Side-chain swaps in a minibinder against an acyl-CoA thioesterase

The starting design was an 89-residue minibinder modelled against an acyl-CoA thioesterase from Verrucomicrobiales, possibly a single domain of that enzyme.

Target sequence: MNGTCHRYERVVAFPDTDASGWVHFTKILAYAEEAEHSYLRQCGLPVFDPAKGGWPRVKVSCEYRKPLRFEDRIEVRLALSRMGGTSVTWNFEIAKMDGEIAARGEMTAVKVNAAGLPETIPGEERKLLEGGK

Starting design: GMTATLEYDEYRGMYVVTVTLPDEEPSMKHEEINPRYFGADDDGDDNEVTFPLGNVTLNVRIDPDDPDLLIFTVTRGDEEPITLTAELQ

A model of the two together, with the target as the first chain:
Amino acid sequence: MNGTCHRYERVVAFPDTDASGWVHFTKILAYAEEAEHSYLRQCGLPVFDPAKGGWPRVKVSCEYRKPLRFEDRIEVRLALSRMGGTSVTWNFEIAKMDGEIAARGEMTAVKVNAAGLPETIPGEERKLLEGGK
Amino acid sequence: GMTATLEYDEYRGMYVVTVTLPDEEPSMKHEEINPRYFGADDDGDDNEVTFPLGNVTLNVRIDPDDPDLLIFTVTRGDEEPITLTAELQ
């Protein structure tokens, strides 16, 4: 992870697991989504507002290293990787409390208007995403 | 060897490609794509995008001869590519 990152902690819930007792890998992607939402709230940006648009995720890539189980305490680490004219790309890692990396990947969200069409990220929002100033 | 599966997640509006590499660690990789936003940035073609995923590459394109057809091509090195198709939702 480059530089300072946003950290989002949670505990694996029973509904996140399947009959094997492990978290299904699609639920792991949902944890990354929760971290992104947490970051947007911290920046003072809406996660989704039908009147104003939102930040749909358009690309996610993830590699899975270690299983997660019910009651595992995890930290999702999210760092800005790239900003385009209309998009933001994040690197993420999901770590267990012992430091083991369970998953890592990249995801890209696009700023859209109320009609669902991509629009340029305004400079004020860009500054908030880059450092909260 | 390398295998791949494709599904559409109706609730999130995303196509999900799962690549399994039993001879590697990590042995499983996912790529999720919303093709509605191809061309949202200047990074790629309006009808095509390519994703690097470690040593695997996923190309996703709308068939030039059939605008309702998505074509997913997964490659690793010089191995035979895996091609998957889906209806554009």

The binder's third strand ran alongside target Val58 to Tyr64, paired through backbone hydrogen bonds. In the following loop, binder Tyr37 lay against target Pro56, Val58, Val112 and Pro118, while binder Asp41 hydrogen-bonded to target Thr86 and Ser87. All structures, and all verdicts on whether binding rose, fell or held, came from computation rather than measurement. Each candidate was made by swapping binder residues in the working design, the best so far, and was compared with it.

1. The first candidate had arginine in place of Lys29, which formed a salt bridge with target Glu63, and aspartate in place of Asn55, which had no steady contact. Predicted binding was essentially unchanged, and the starting design stayed. Arginine rested against Glu63 without the bridge, suggesting that this charge pair mattered little.

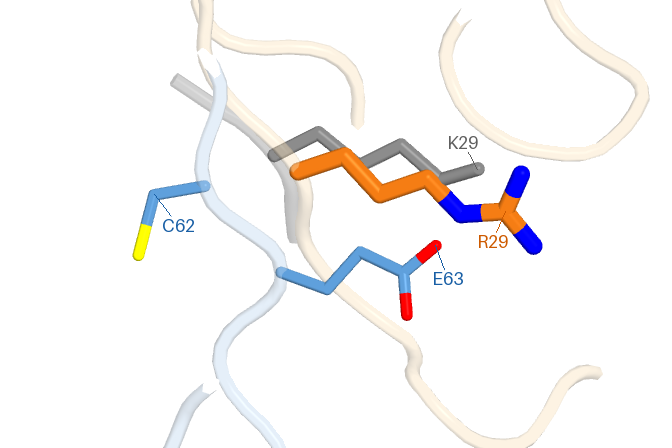
Arginine in place of Lys29 near target Cys62 and Glu63, with the old side chain gray, the new one orange and target residues blue. In every panel, a dashed line is a polar contact in that particular model; the discussion ignores those that don't recur across predictions.

2. Glutamine went in place of Met14, which touched target Val58; aspartate in place of Glu31, which hydrogen-bonded to target Ser61; and alanine in place of Val49, which had no steady contact. The candidate scored far below the working design. It could not be docked with confidence, so lost nonpolar contact at Val58 was only one possible cause.

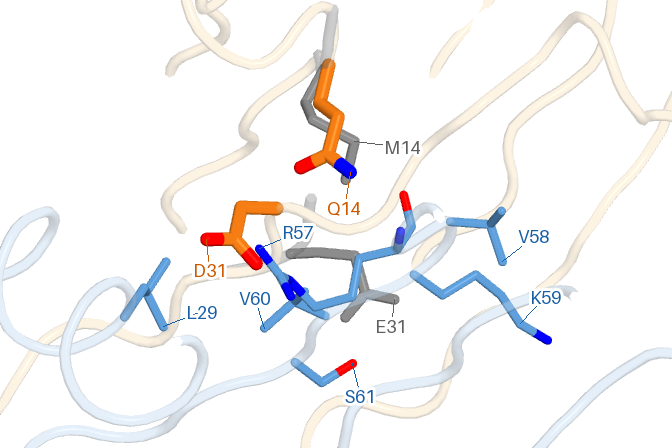
Aspartate in place of Glu31 and glutamine in place of Met14, laid onto the earlier pose near target Val58 and Ser61.

3. Glutamate was put in place of both Met14 and Phe51, which touched target Val58 and Lys59 respectively, and aspartate in place of Glu32, which lay against target Leu29 and paired with Val60. Predicted binding was sharply reduced, and no reliable arrangement emerged. Carboxylates beside largely nonpolar surface may have been costly to bury.

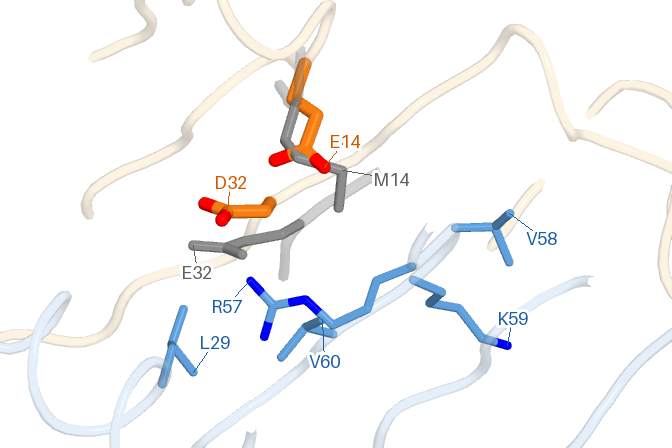
Aspartate in place of Glu32 and glutamate in place of Met14, near target Leu29, Val58 and Val60.

4. This candidate combined glutamine in place of Met14 (on target Val58), leucine in place of Glu32 (on target Leu29 and Val60) and histidine in place of Arg36 (grazing target Ala115 and Gly116). It scored below the working design, with an uncertain position on the target. Every candidate so far with a polar residue at 14 had lost ground, though always alongside other swaps.

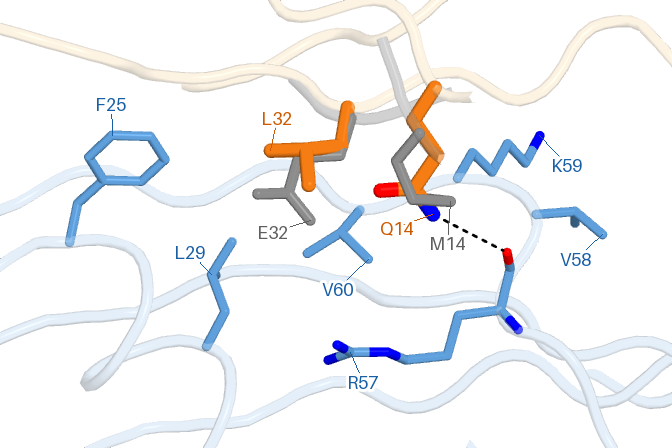
Leucine in place of Glu32 and glutamine in place of Met14, near target Leu29, Val58 and Val60.

5. Valine stood in place of Ser27, which brushed target Tyr64, and serine in place of Ala40, which touched target Val110 and Pro118 and hydrogen-bonded through its backbone to Thr86. The candidate scored about level and was not kept. Valine still only brushed Tyr64, and serine held its neighbours loosely; a new hydrogen bond from binder Tyr37 to the backbone of target Gly116 may have compensated.

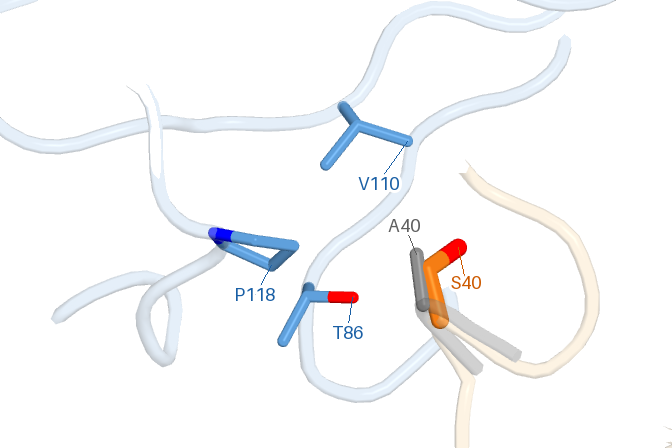
Serine in place of Ala40, near target Thr86, Val110 and Pro118.

6. Aspartate in place of Glu31, the partner of target Ser61, came with tyrosine in place of Asn34, whose backbone paired with target Val58. The pair was expected to hurt binding. No dependable model of the complex resulted, leaving it open whether the shorter acid or the bulky ring was responsible.

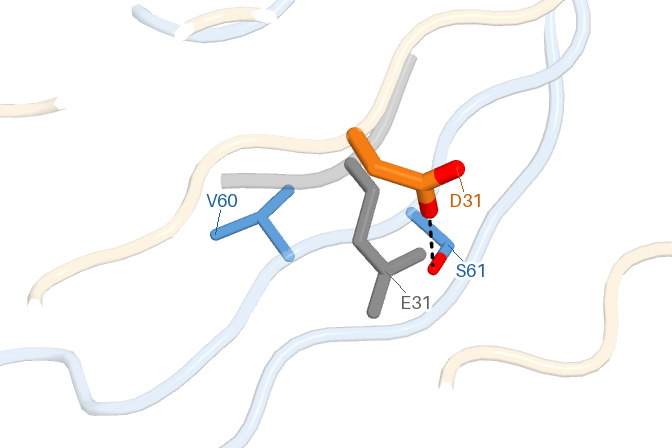
Aspartate in place of Glu31, near target Val60 and Ser61.

7. Leucine was tried in place of Lys29, the salt-bridge partner of target Glu63, and valine in place of Phe51, which touched target Lys59. Predicted binding was greatly improved, and this became the working design. Both new residues kept those neighbours through simple packing, while binder Glu25 gained salt bridges to target Arg65 and Lys66. The binder may have settled more favorably along the strand, though neither swap could be credited alone.

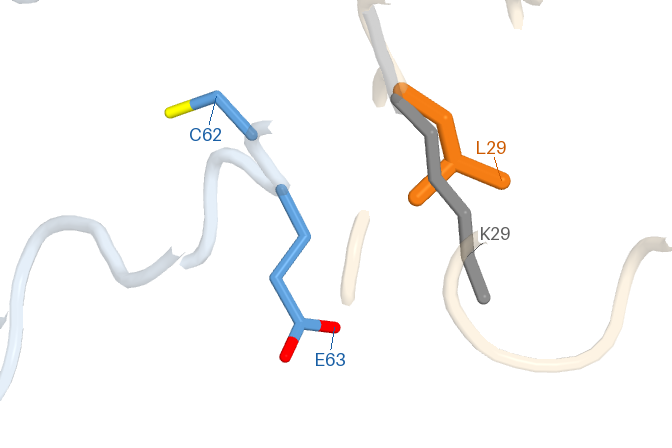
Leucine in place of Lys29, near target Cys62 and Glu63.

8. The next swaps were aspartate in place of Glu25 (bridged to target Arg65 and Lys66), phenylalanine in place of Asn34 (paired with target Val58) and isoleucine in place of Tyr37 (on target Val58, Val110, Val112 and Pro118, and hydrogen-bonded to Gly116). The modelled interface deteriorated severely, and the binder's placement became unreliable. Both ends of the paired strand may have been loosened at once.

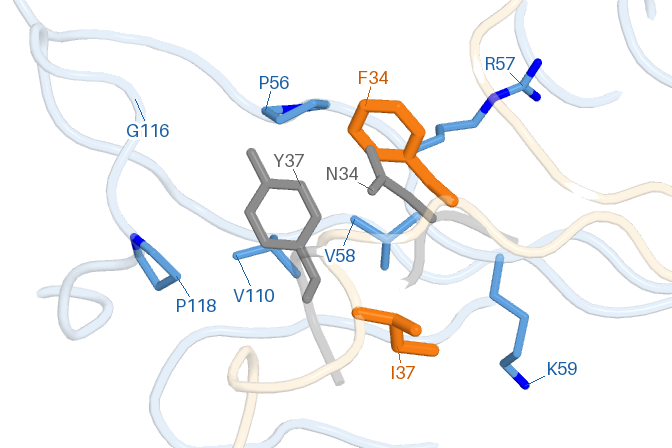
Isoleucine in place of Tyr37 and phenylalanine in place of Asn34, near target Val58, Val110 and Pro118.

9. Leucine in place of Glu32, whose backbone paired with target Val60, was joined by glutamate in place of Gly44, which had no steady contact. The candidate scored above the working design and replaced it. Leucine kept the pairing and touched target Leu29, Glu44 grazed target Arg82, and binder Arg12 gained a salt bridge to target Glu33. A nonpolar side chain plausibly suited this spot, so candidate 4 had probably suffered from its other swaps.

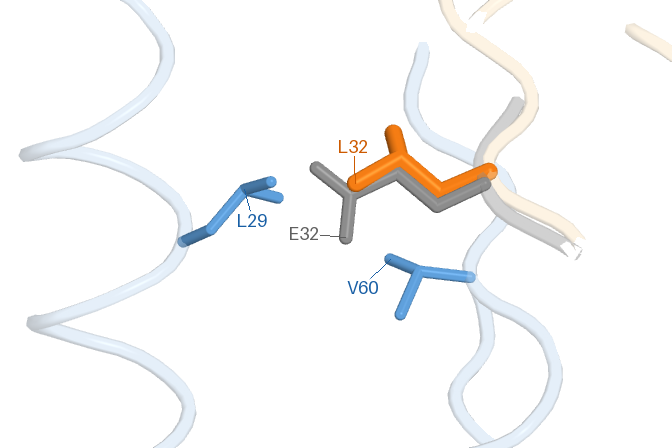
Leucine in place of Glu32, near target Leu29 and Val60.

10. This candidate carried asparagine in place of Glu25 (bridged to target Arg65 and Lys66), alanine in place of Pro26 (on target Glu63) and aspartate in place of His30 (on target Phe25 and Tyr64, paired with Cys62). Predicted binding fell steeply. Aspartate preserved the histidine's contacts, but asparagine made no steady ones and alanine only brushed Tyr64. Lost salt bridges and a charge beside aromatic rings were both plausible causes.

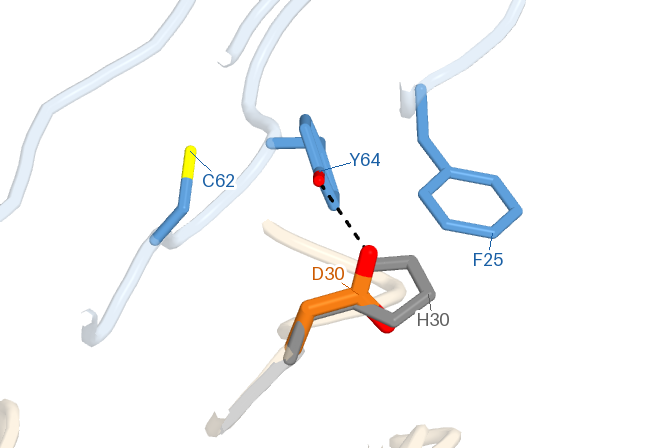
Aspartate in place of His30, near target Phe25, Cys62 and Tyr64.

11. Aspartate was set in place of Glu25 (bridged to target Arg65 and Lys66), arginine in place of Leu29 (on target Glu63) and lysine in place of Glu31 (hydrogen-bonded to target Ser61). The result scored far below the working design. Arginine and lysine still touched their neighbours, but aspartate scarcely reached Arg65, and binder Met28 lost its pairing with target Tyr64. The shorter acid may have let this end of the strand fray.

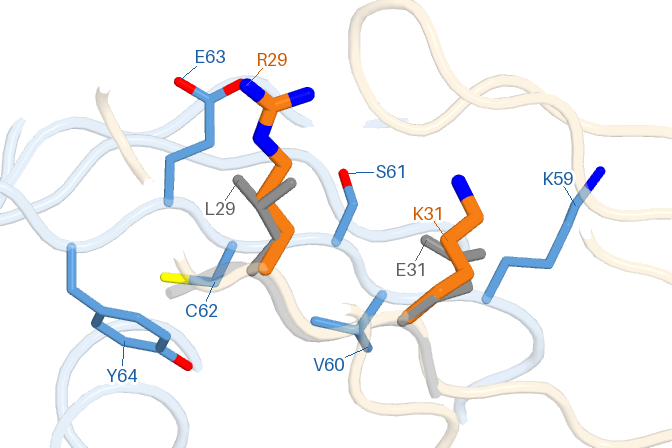
Lysine in place of Glu31 and arginine in place of Leu29, near target Ser61, Glu63 and Tyr64.

12. Leucine went in place of Glu25, the partner of target Arg65 and Lys66, and tyrosine in place of Pro26, which touched target Glu63. These swaps were expected to hurt binding badly, and the complex could not be modelled confidently. Every candidate replacing Glu25 had scored far lower, suggesting that both its charge and its length mattered, although it was never swapped alone.

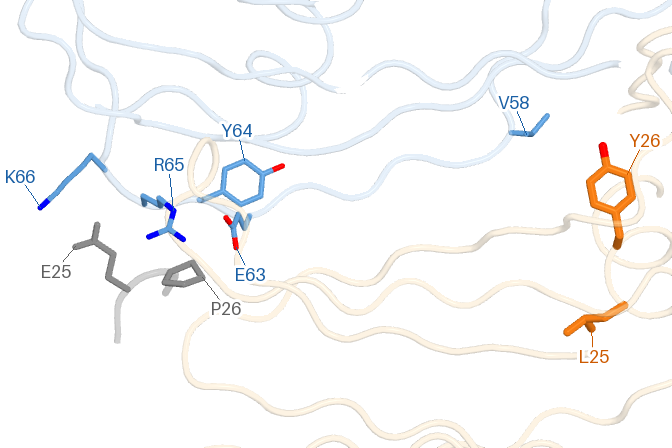
Tyrosine in place of Pro26 and leucine in place of Glu25, laid onto the earlier pose near target Glu63, Arg65 and Lys66.

13. The swaps here were isoleucine in place of Thr20 (no steady contact), alanine in place of His30 (on target Phe25, hydrogen-bonded to Tyr64) and phenylalanine in place of Glu31 (hydrogen-bonded to target Ser61). The modelled interface improved, and all three were carried forward. Both hydrogen bonds disappeared, but alanine still touched Phe25 and Tyr64, phenylalanine lay on Ser61, and binder Met28 now reached Phe25. Nonpolar packing apparently served better here than the polar contacts.

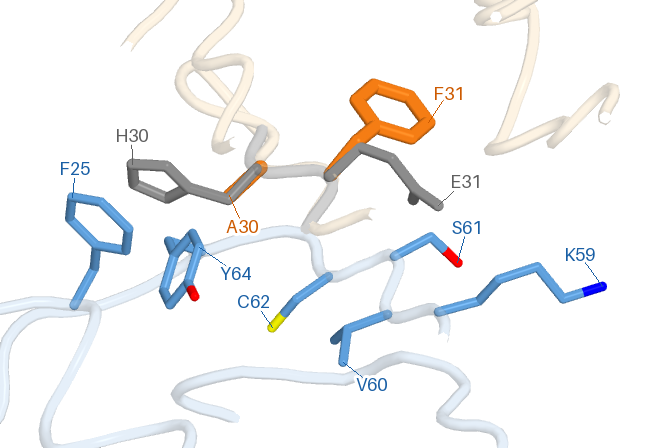
Alanine in place of His30 and phenylalanine in place of Glu31, near target Phe25, Ser61 and Tyr64.

14. Valine in place of Leu32, which paired with and touched target Val60, accompanied phenylalanine in place of Ile33, which grazed target Val58 and Lys59. Predicted binding was reduced. Both positions kept their contacts, and although binder Arg12 lost a hydrogen bond to the backbone of target Thr26, the cause remained unclear.

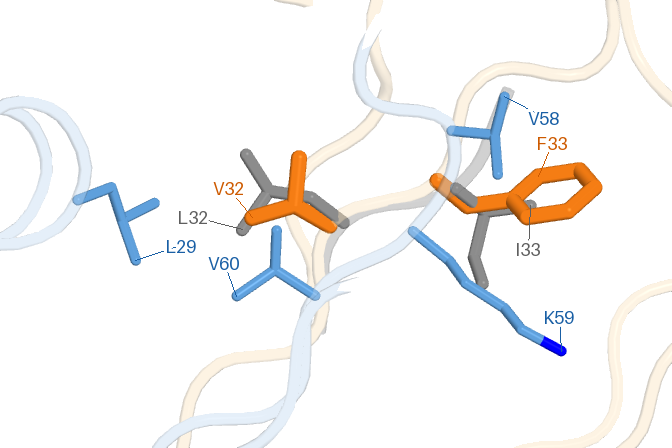
Valine in place of Leu32 and phenylalanine in place of Ile33, near target Leu29, Val58, Lys59 and Val60.

15. Phenylalanine in place of Met28 and glycine in place of Ala30 altered residues touching target Phe25 and Tyr64, while valine in place of Ala40 altered one on target Val110 and Pro118. Predicted binding held steady, and the working design stayed. Phenylalanine and valine preserved their predecessors' contacts, whereas glycine kept only the backbone pairing with target Cys62. The larger ring may have offset the missing methyl group.

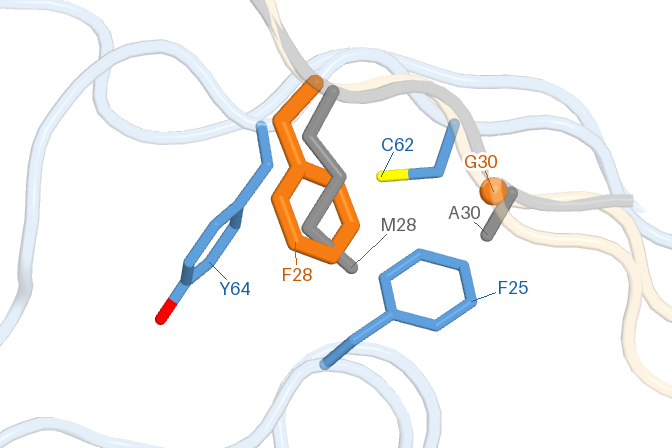
Phenylalanine in place of Met28 and glycine in place of Ala30, near target Phe25, Cys62 and Tyr64.

16. Phenylalanine was placed in the position of Leu29, on target Glu63, and threonine in place of Tyr37, on target Pro56, Val58, Val112 and Pro118. The candidate scored below the working design. Phenylalanine still touched Glu63, but threonine reached only Val58. Together with candidate 8, this suggested that the nonpolar patch needed a large ring to cover it.

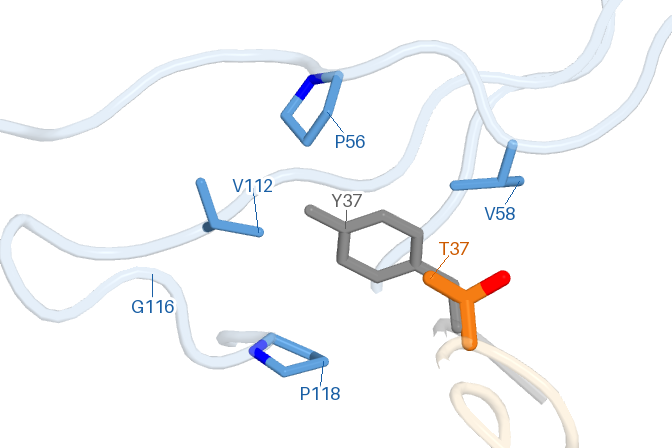
Threonine in place of Tyr37, near target Pro56, Val58, Val112 and Pro118.

17. Lysine in place of Met14, which touched target Arg57 and Val58, came with histidine in place of Ile33, which grazed target Val58 and Lys59. The modelled interface deteriorated markedly. Histidine remained peripheral, while lysine lost Val58 and lay against the like-charged Arg57. As with glutamine and glutamate earlier, a polar side chain seemed ill suited to position 14.

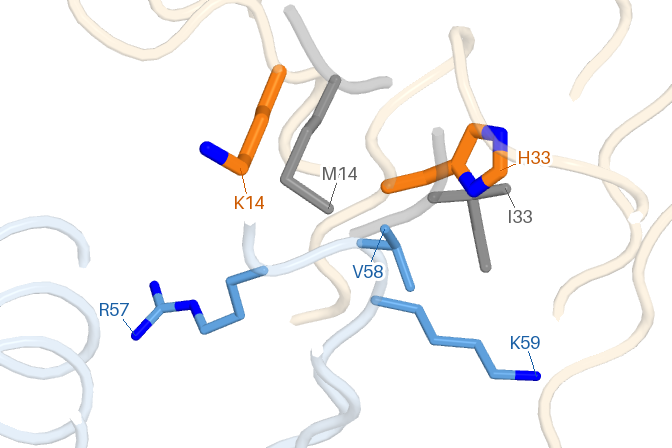
Lysine in place of Met14 and histidine in place of Ile33, near target Arg57, Val58 and Lys59.

18. Serine was introduced in place of Asp41, which hydrogen-bonded to target Gly85, Thr86 and Ser87, and histidine in place of Leu53, which lay across target Ser61 to Glu63. Predicted binding was about the same, and neither swap was kept. Serine hardly reached the loop, but histidine added hydrogen bonds to Ser61 and Glu63, and binder Glu44 bridged to target Lys59. Gains and losses may have cancelled.

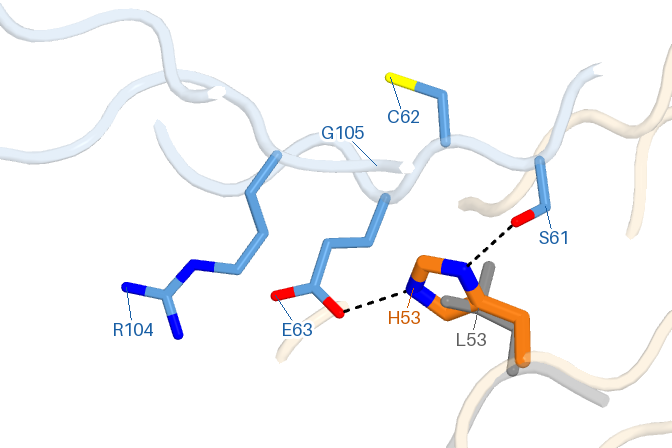
Histidine in place of Leu53, near target Ser61, Cys62 and Glu63.

The best design was candidate 13, which had inherited the swaps of candidates 7 and 9. It scored far above the start, with a confidently modelled interface, and differed by Ile20, Leu29, Ala30, Phe31, Leu32, Glu44 and Val51.

Final design: GMTATLEYDEYRGMYVVTVILPDEEPSMLAFLINPRYFGADDDEDDNEVTVPLGNVTLNVRIDPDDPDLLIFTVTRGDEEPITLTAELQ

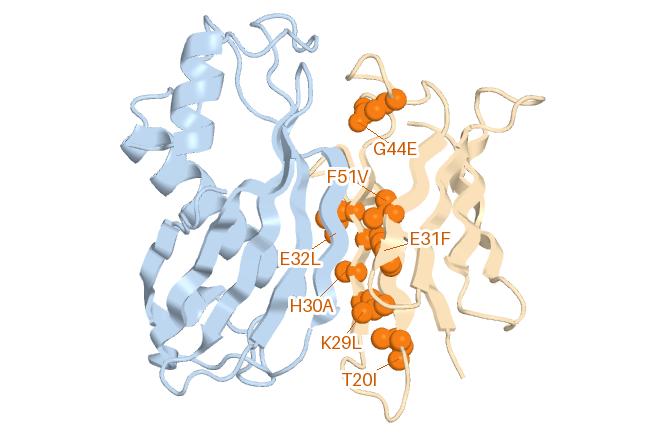
The final complex, with the target pale blue, the binder pale orange and side chains that differ from the start shown as orange spheres.

The predictions favored a binder strand paired with target Val58 to Tyr64 and carrying mostly nonpolar side chains: methionine or phenylalanine at binder position 28, a small residue at 30 against target Phe25 and Tyr64, leucines at 29 and 32, and phenylalanine at 31. Around this strand they favored binder Glu25 reaching target Arg65, Met14 on target Val58, and Tyr37 covering the patch around target Val112 and Pro118. Binder positions 40, 41 and 53 appeared more tolerant. The changes to avoid, each inferred from combined swaps, were polar or charged residues at 14, a shorter or neutral residue at 25, aromatic rings at 34, and loss of the ring at 37.